# Refining a minibinder against a winged helix-turn-helix protein

A phenylalanine on a loop between two strands is the landmark of this site on the target, a winged helix-turn-helix domain-containing protein. The site also takes in a tryptophan and a tyrosine on a helix, a loop methionine and several charged residues. Every structure and outcome described here was computed, not measured.

Target sequence: MKTTQKDRIINYIRQFGSITSWEAYQDLGVMQLGARIDQLKKDGYEFTTEWVQKKNRFGEDVSFKKYYLLDMVAENMSHIPRID

Starting binder, 94 residues: STFTEADVEETAENLEQIAAMMYEGVNPDDISPRALRRIERERRRLGREFRRALREIAAPADRLDDDETDARILVAYQVFLSRFTRAADRILAA

Modelled complex:
């Protein structure tokens, strides 16, 4: 059974902590990460981002947007079941 | 699919940056400024051809699901990547 691109992206972030367009292309075959993130936001997921700076193989500066799931941070802060 | 003309530039820029990250024919300390300028010129030329191919995929007559759209984008990107790699290899070998 084939999982959707949205499922693969969410599973990737939960397993590895974050995702970039590089990883989406190389590991998942997803060519349009930004568009899929927009769809996931409409489905109710919340993300935070940071820019990652790297040098490419030609010595030029490049940047990639790295996406994190906000609920993983919220889950860690409020994961203890309610006692009362 | 939701791939439209508005998505072409972002998609092309991201994939072109990935191509430059993946290129394996060079030690960056050994690249002359002249070779860098020639590679940049080729990247721009090939990038225009890549964007033209992406715009054809974004044409509104075809409504494809996301996986079919990405498969077409991948084919166009593989053409760009092959041509860019060969041009960079040739320039750096000179």
């Amino acid at each position: 059974m084939k999982t959707t691109q949205k499922d693969r992206i969410i599973n990737y972030i939960r397993q590895f902590g974050s995702i970039t367009s590089w990883e989406a292309y190389q590991d998942l075959g997803v060519m349009q990460l930004g568009a899929r993130i927009d769809q996931l936001k409409k489905d109710g997921y919340e993300f935070t981002t940071e820019w990652v700076q790297k040098k490419n193989r030609f010595g030029e500066d490049v940047s990639f947007k790295k996406y994190y799931l906000l609920d993983m941070v919220a889950e860690n802060m409020s994961h203890i079941p309610r006692i009362d | 699919s939701t791939f439209t003309e508005a998505d072409v530039e972002e998609t092309a820029e991201n994939l072109e940056q990935i191509a430059a990250m993946m290129y394996e024919g060079v030690n960056p300390d050994d690249i002359s400024p002249r070779a860098l300028r020639r590679i940049e010129r080729e990247r721009r030329r090939l990038g225009r051809e890549f964007r033209r191919a992406l715009r054809e995929i974004a044409a509104p007559a075809d409504r494809l699901d996301d996986d079919e759209t990405d498969a077409r984008i991948l084919v166009a990107y593989q053409v760009f990547l092959s041509r860019f790699t060969r041009a960079a290899d040739r320039i750096l070998a000179a």

Each variant was built on the baseline, the best design up to that point, and compared with it. Swaps always refer to binder residues.

## 1. Asp66Asn

Asp66, in the binder's third helix, formed a salt bridge with target Arg36. The swap was predicted to be very harmful, and no reliable pose emerged. Asparagine has nearly the shape of aspartate but no charge, so the charge was probably what mattered.

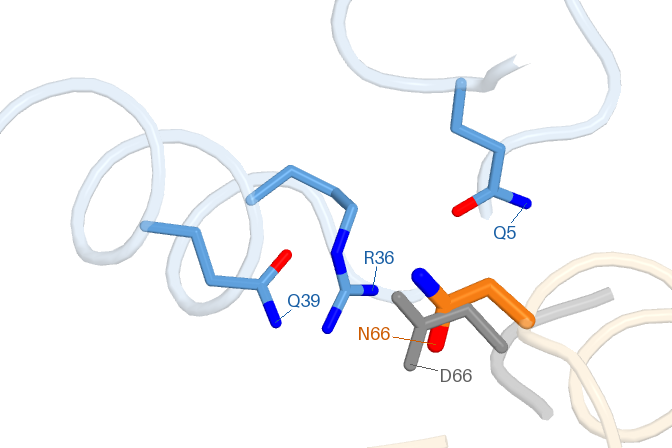
Asp66Asn near target Gln5, Arg36 and Gln39, with the old side chain gray, the new one orange and target residues blue. Throughout, dashed lines are the polar contacts of just the one model drawn; the text follows the consensus of the predictions, so the two can differ.

## 2. Ile31Val

Loop residue Ile31 rested against target Phe58. Shortening it was predicted to be harmless, with no real gain, and the baseline stayed. Valine still reached the ring, suggesting that the extra carbon was dispensable.

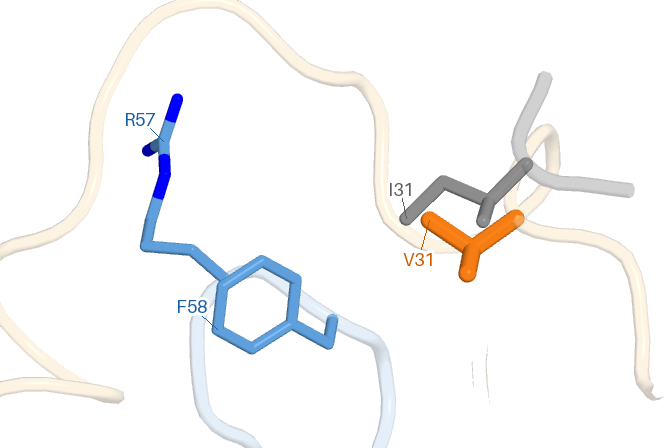
Ile31Val beside target Arg57 and Phe58.

## 3. Leu15Glu/Met21Phe

In the first helix, Leu15 touched target Met31, while Met21 lay among target Trp22, Lys54, Asn56, Val62 and Phe64. Together the swaps were predicted to be severely harmful. The complex could not be placed with confidence. A charge against methionine or a rigid ring in a crowded spot could each have been responsible.

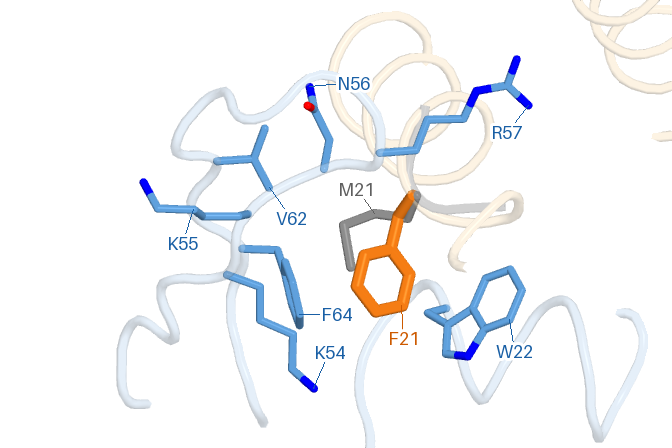
Met21Phe among target Trp22, Lys54, Asn56, Val62 and Phe64.

## 4. Asp67Lys

Asp67, in the third helix, made salt bridges with target Lys2 and Arg8 and a hydrogen bond with target Gln5. Reversing its charge was predicted to be highly harmful, leaving the pose uncertain. The lysine was probably repelled by the positive residues that had attracted aspartate.

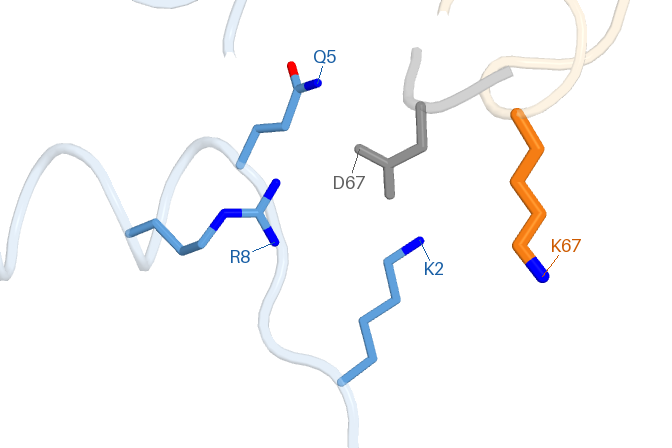
Asp67Lys laid onto the earlier design's pose, with target Lys2, Gln5 and Arg8.

## 5. Ile39Gln/Asp70Ser

Ile39, in the second helix, touched target Phe58. Asp70, in the third, hydrogen-bonded to target Gln5, Gln32 and the backbone of Met31. This variant was predicted to be very harmful and gave no trustworthy pose. Glutamine may have been too polar for the ring, or serine too short for those hydrogen bonds.

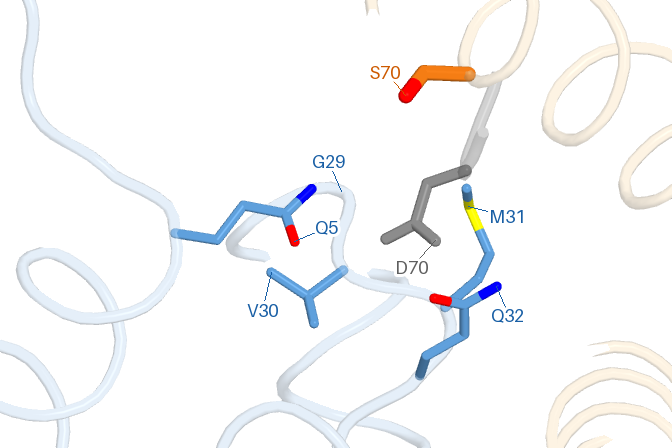
Asp70Ser near target Gln5, Met31 and Gln32.

## 6. Asp67Ala

This swap removed the carboxylate that engaged target Lys2, Gln5 and Arg8. It was predicted to be harmful, though less so than lysine. Alanine made no lasting contact, and binder Asp66 and Asp70 lost contacts with target Arg36 and Met31, respectively, although binder Thr2 gained hydrogen bonds. Asp67 seemed to hold its neighbors in place.

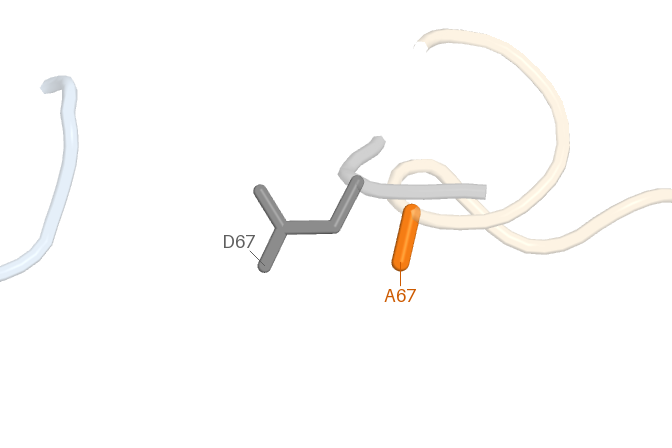
Asp67Ala with the old binder laid onto the new pose, where no target residue is near enough to be drawn.

## 7. Ile18Val/Met22Gln/Tyr77His

Ile18 and Met22, in the first helix, both touched target Trp22 and Tyr25, and Ile18 also reached target Phe64. Tyr77, in the third helix, lay against target Tyr25 and Met31. The combination was predicted to be harmful.

Val18 no longer reached target Phe64, and His77 lost target Met31. Gln22 left target Tyr25 and hydrogen-bonded to target Gln26. Thinner hydrophobic coverage was a plausible cause, but no single swap could be blamed.

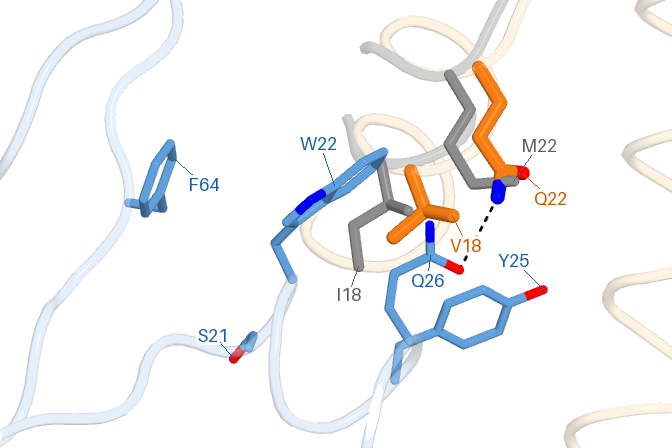
Ile18Val and Met22Gln beside target Trp22, Tyr25, Gln26 and Phe64.

## 8. Leu15His/Asp70Glu

Leu15 and Asp70 both touched target Met31, with Asp70 also bonding to its backbone and to target Gln5 and Gln32. The prediction marked the pair as harmful.

His15 kept its contact. Glu70 gained a salt bridge with target Arg36 but lost target Gln5, while binder Asp67 let go of target Gln5 and Arg8. The longer acid may have disturbed the polar network, though histidine may also have been a poor substitute for leucine.

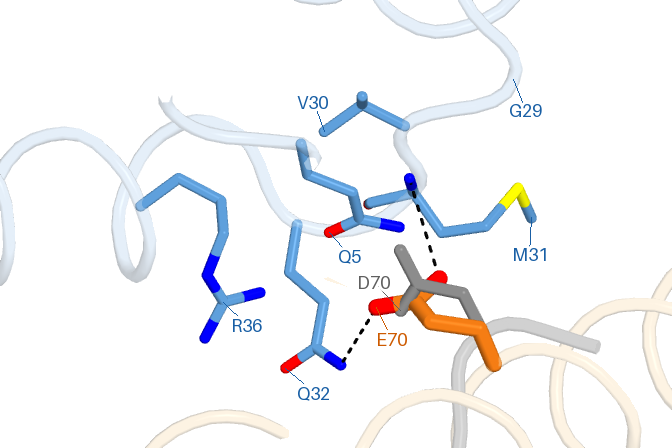
Asp70Glu with target Gln5, Met31, Gln32 and Arg36.

## 9. Thr2Val/Tyr77Lys/Phe84Leu

Loop residue Thr2 only grazed target Arg36 and Gln39. In the third helix, Tyr77 covered target Tyr25 and Met31, and Phe84 met target Phe58. These swaps were predicted to be extremely harmful, and no dependable pose was found. Losing the aromatic rings was a likely cause, although the effects could not be separated.

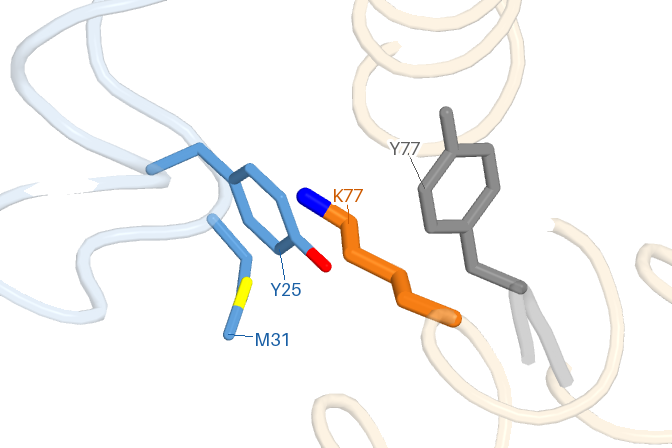
Tyr77Lys next to target Tyr25 and Met31.

## 10. Asp67Tyr

Here a large ring replaced the aspartate facing target Lys2, Gln5 and Arg8. It was predicted to be very harmful. Tyrosine found no stable partner on the target. With positive, small and aromatic replacements all faring worse, the simplest inference was that this position needed its negative charge.

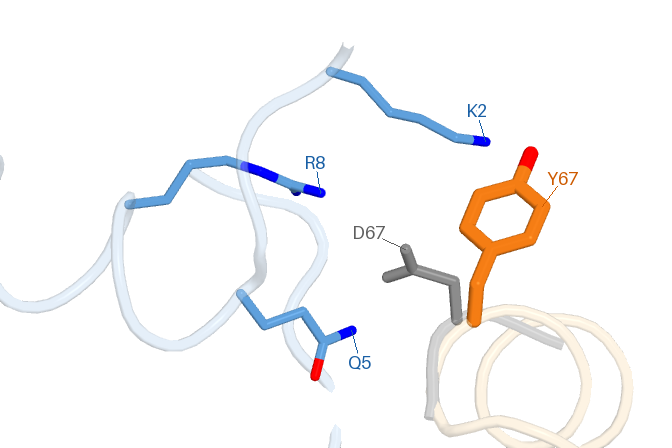
Asp67Tyr near target Lys2, Gln5 and Arg8.

## 11. Phe3Leu/Leu74Val

Phe3, in the opening loop, leaned on target Gln32, and Leu74, in the third helix, on target Met31. The two swaps were predicted to be harmless but no better, so neither was kept. Both smaller residues retained their partners, and binder Asn14 gained a hydrogen bond to target Ser21. These positions apparently tolerated some loss of nonpolar bulk.

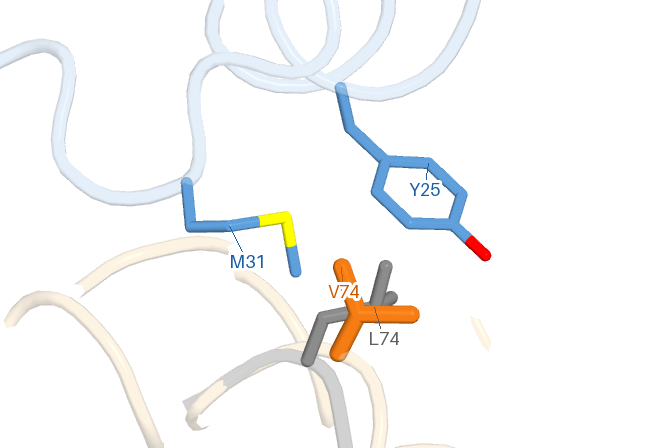
Leu74Val beside target Tyr25 and Met31.

## 12. Tyr23Phe

Loop residue Tyr23 touched target Phe58 and hydrogen-bonded through its backbone to target Arg57. Removing its hydroxyl was predicted to be harmful. Phe23 merely brushed target Arg57. Since the lost hydrogen bond had not involved the hydroxyl, the contacts did not explain why so small a change mattered.

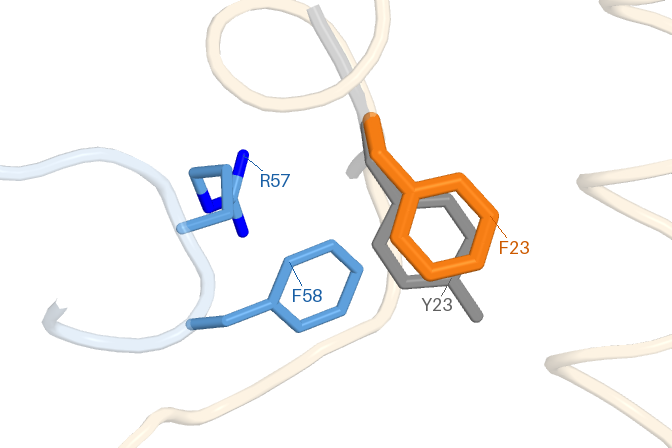
Tyr23Phe with target Arg57 and Phe58.

## 13. Phe3Met

This swap exchanged the ring resting on target Gln32 for a flexible chain. It was predicted to be helpful, and the variant became the baseline.

Met3 kept the contact. Binder Asn14 bonded to target Ser21, and binder Leu15 reached target Tyr25 as binder Met22 left it. Methionine may have let the binder settle differently, but both new contacts had also appeared in variants that brought no gain, so the cause remained unclear.

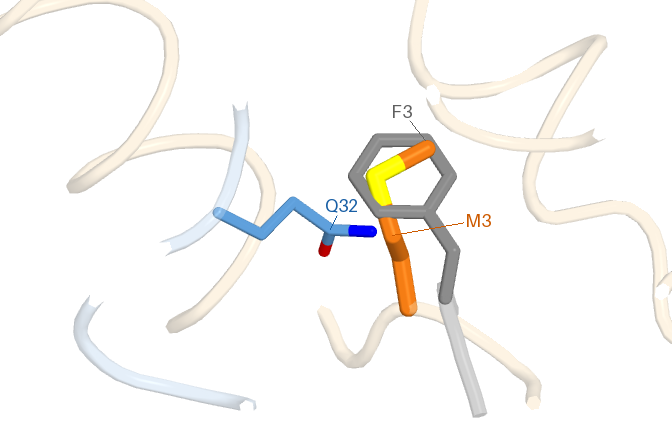
Phe3Met against target Gln32.

## 14. Ile18Gln/Glu24Leu/Ile73Thr

Ile18 sat against the aromatic patch around target Trp22 and Tyr25, and loop residue Glu24 skimmed target Arg57. Ile73, in the third helix, touched target Met31 and Gln32. The trio was predicted to be severely harmful, with no credible pose. Making both isoleucines polar probably weakened the hydrophobic contact, though Glu24Leu could have contributed.

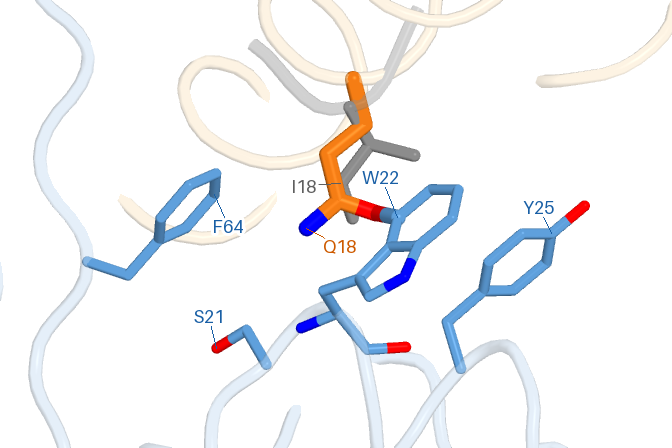
Ile18Gln among target Ser21, Trp22, Tyr25 and Phe64.

## 15. Ala20Ile

Ala20, in the first helix, touched target Asn56 and Phe58 and shared a backbone-to-backbone hydrogen bond with target Arg57. Enlarging it was predicted to be harmful. Ile20 kept the side-chain contacts but lost that bond, and binder Met21 lost target Val62. The branched side chain probably held the backbones apart.

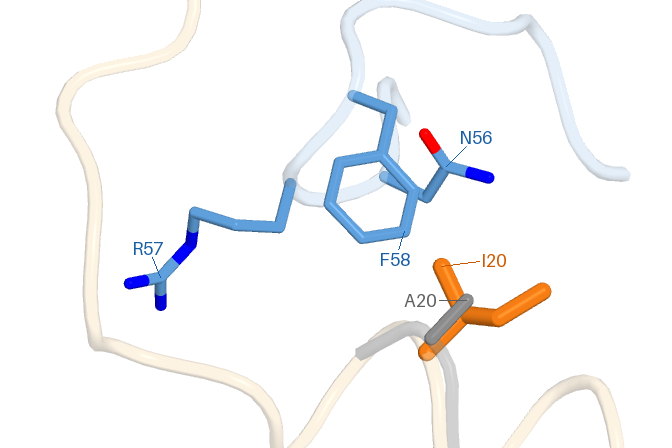
Ala20Ile beside target Asn56, Arg57 and Phe58.

## 16. Met21Asp/Val26Pro/Asp70Asn

Met21 lay between target Trp22 and the strands bearing target Lys54 and Phe64. Loop residue Val26 touched target Arg57 and Phe58, with a backbone hydrogen bond to the arginine. Asp70 bonded to target Gln5, Met31 and Gln32. The set was predicted to be helpful, and all three swaps entered the baseline.

Asp21 traded broad contact for a salt bridge with target Lys54. Asn70 hydrogen-bonded to the backbone of target Gly29 and Met31, plausibly because an amide can both donate and accept. Pro26 only grazed target Arg57, but binder Pro28 reached target Phe58, and binder Thr11 bonded to target Gln32.

Binder Ala20 lost its backbone bond, and binder Asp67 its bridge to target Arg8, so neither was indispensable in this setting. The gain could not be assigned to one swap.

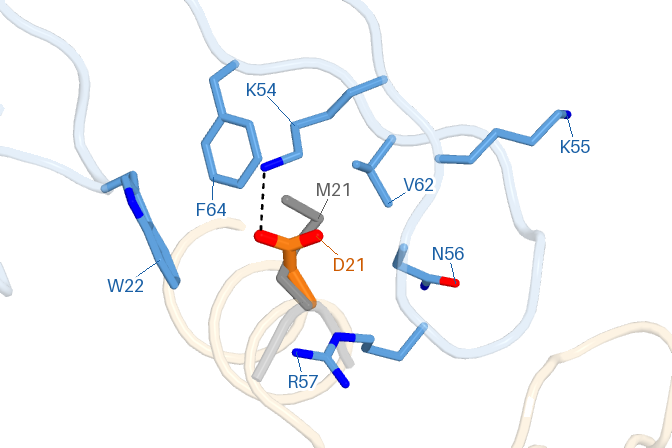
Met21Asp with target Trp22, Lys54, Asn56, Val62 and Phe64.

## 17. Met22Gln/Glu40Arg

In this baseline, Met22 touched target Trp22 and Tyr25, while Glu40, in the second helix, sat close to the like charge of target Glu60. The pair was predicted to be helpful and was carried forward.

Gln22 retained only target Tyr25, and Arg40 formed a salt bridge with target Glu60. Turning repulsion into attraction was the likeliest explanation, although neither swap was tested alone.

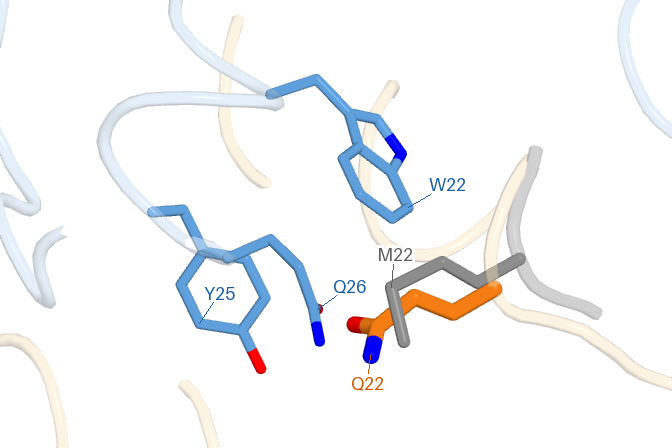
Met22Gln near target Trp22, Tyr25 and Gln26.

## 18. Glu10Arg/Tyr23Phe/Phe84Asn

Glu10, in the first helix, made only glancing contact with target Gly34. Tyr23 and Phe84 both touched target Phe58, and Tyr23 also bonded to target Arg57. This variant was predicted to be very harmful.

Arg10 gained a salt bridge with target Asp38, and Phe23 kept the tyrosine's contacts this time, but Asn84 had no consistent partner. Losing the ring at position 84 was a plausible cause, though Tyr23Phe had already been harmful alone.

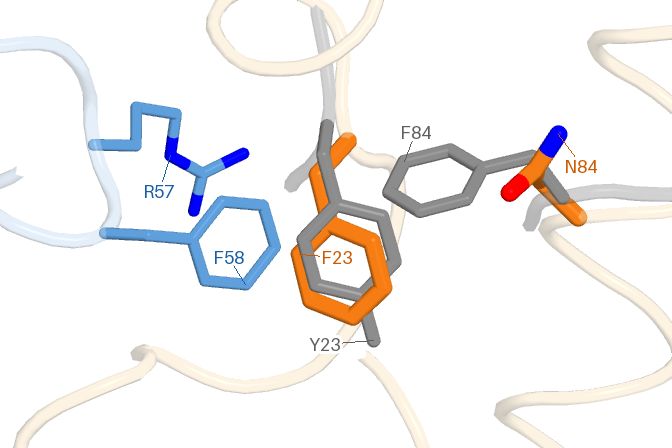
Tyr23Phe and Phe84Asn around target Arg57 and Phe58.

## The resulting design

The best design was variant 17, carrying Phe3Met/Met21Asp/Met22Gln/Val26Pro/Glu40Arg/Asp70Asn. It was predicted to be far better than the start, and its interface was modelled with confidence.

Final sequence: STMTEADVEETAENLEQIAADQYEGPNPDDISPRALRRIRRERRRLGREFRRALREIAAPADRLDDDETNARILVAYQVFLSRFTRAADRILAA

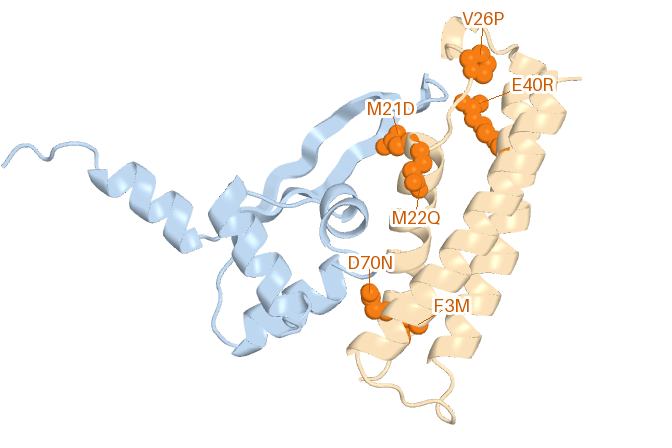
The whole final complex, with the target pale blue, the binder pale orange and the side chains that differ from the start as orange spheres.

## What this target wants

The predictions favored aspartate at binder positions 66 and 67, facing target Arg36 and Lys2. Single swaps made this the firmest lesson. Grouped swaps suggested further charge matching, with binder Asp21 opposite target Lys54 and binder Arg40 joining Arg43 at target Glu60. At binder position 70, asparagine appeared to suit the backbone of the target's Met31 loop.

The favored designs surrounded target Phe58 with binder Tyr23, Pro28, Leu36, Ile39 and Phe84, with a small alanine at position 20. They covered target Trp22, Tyr25 and Met31 with binder Leu15, Ile18, Ile73, Leu74 and Tyr77. Methionine was preferred at binder position 3, against target Gln32.

The predictions argued against removing the charge at binder position 66 or 67, adding bulk at 20, or dropping the hydroxyl at 23. Less certainly, because those swaps came in groups, they also disfavored polar replacements at 15, 18, 39, 73, 77 and 84.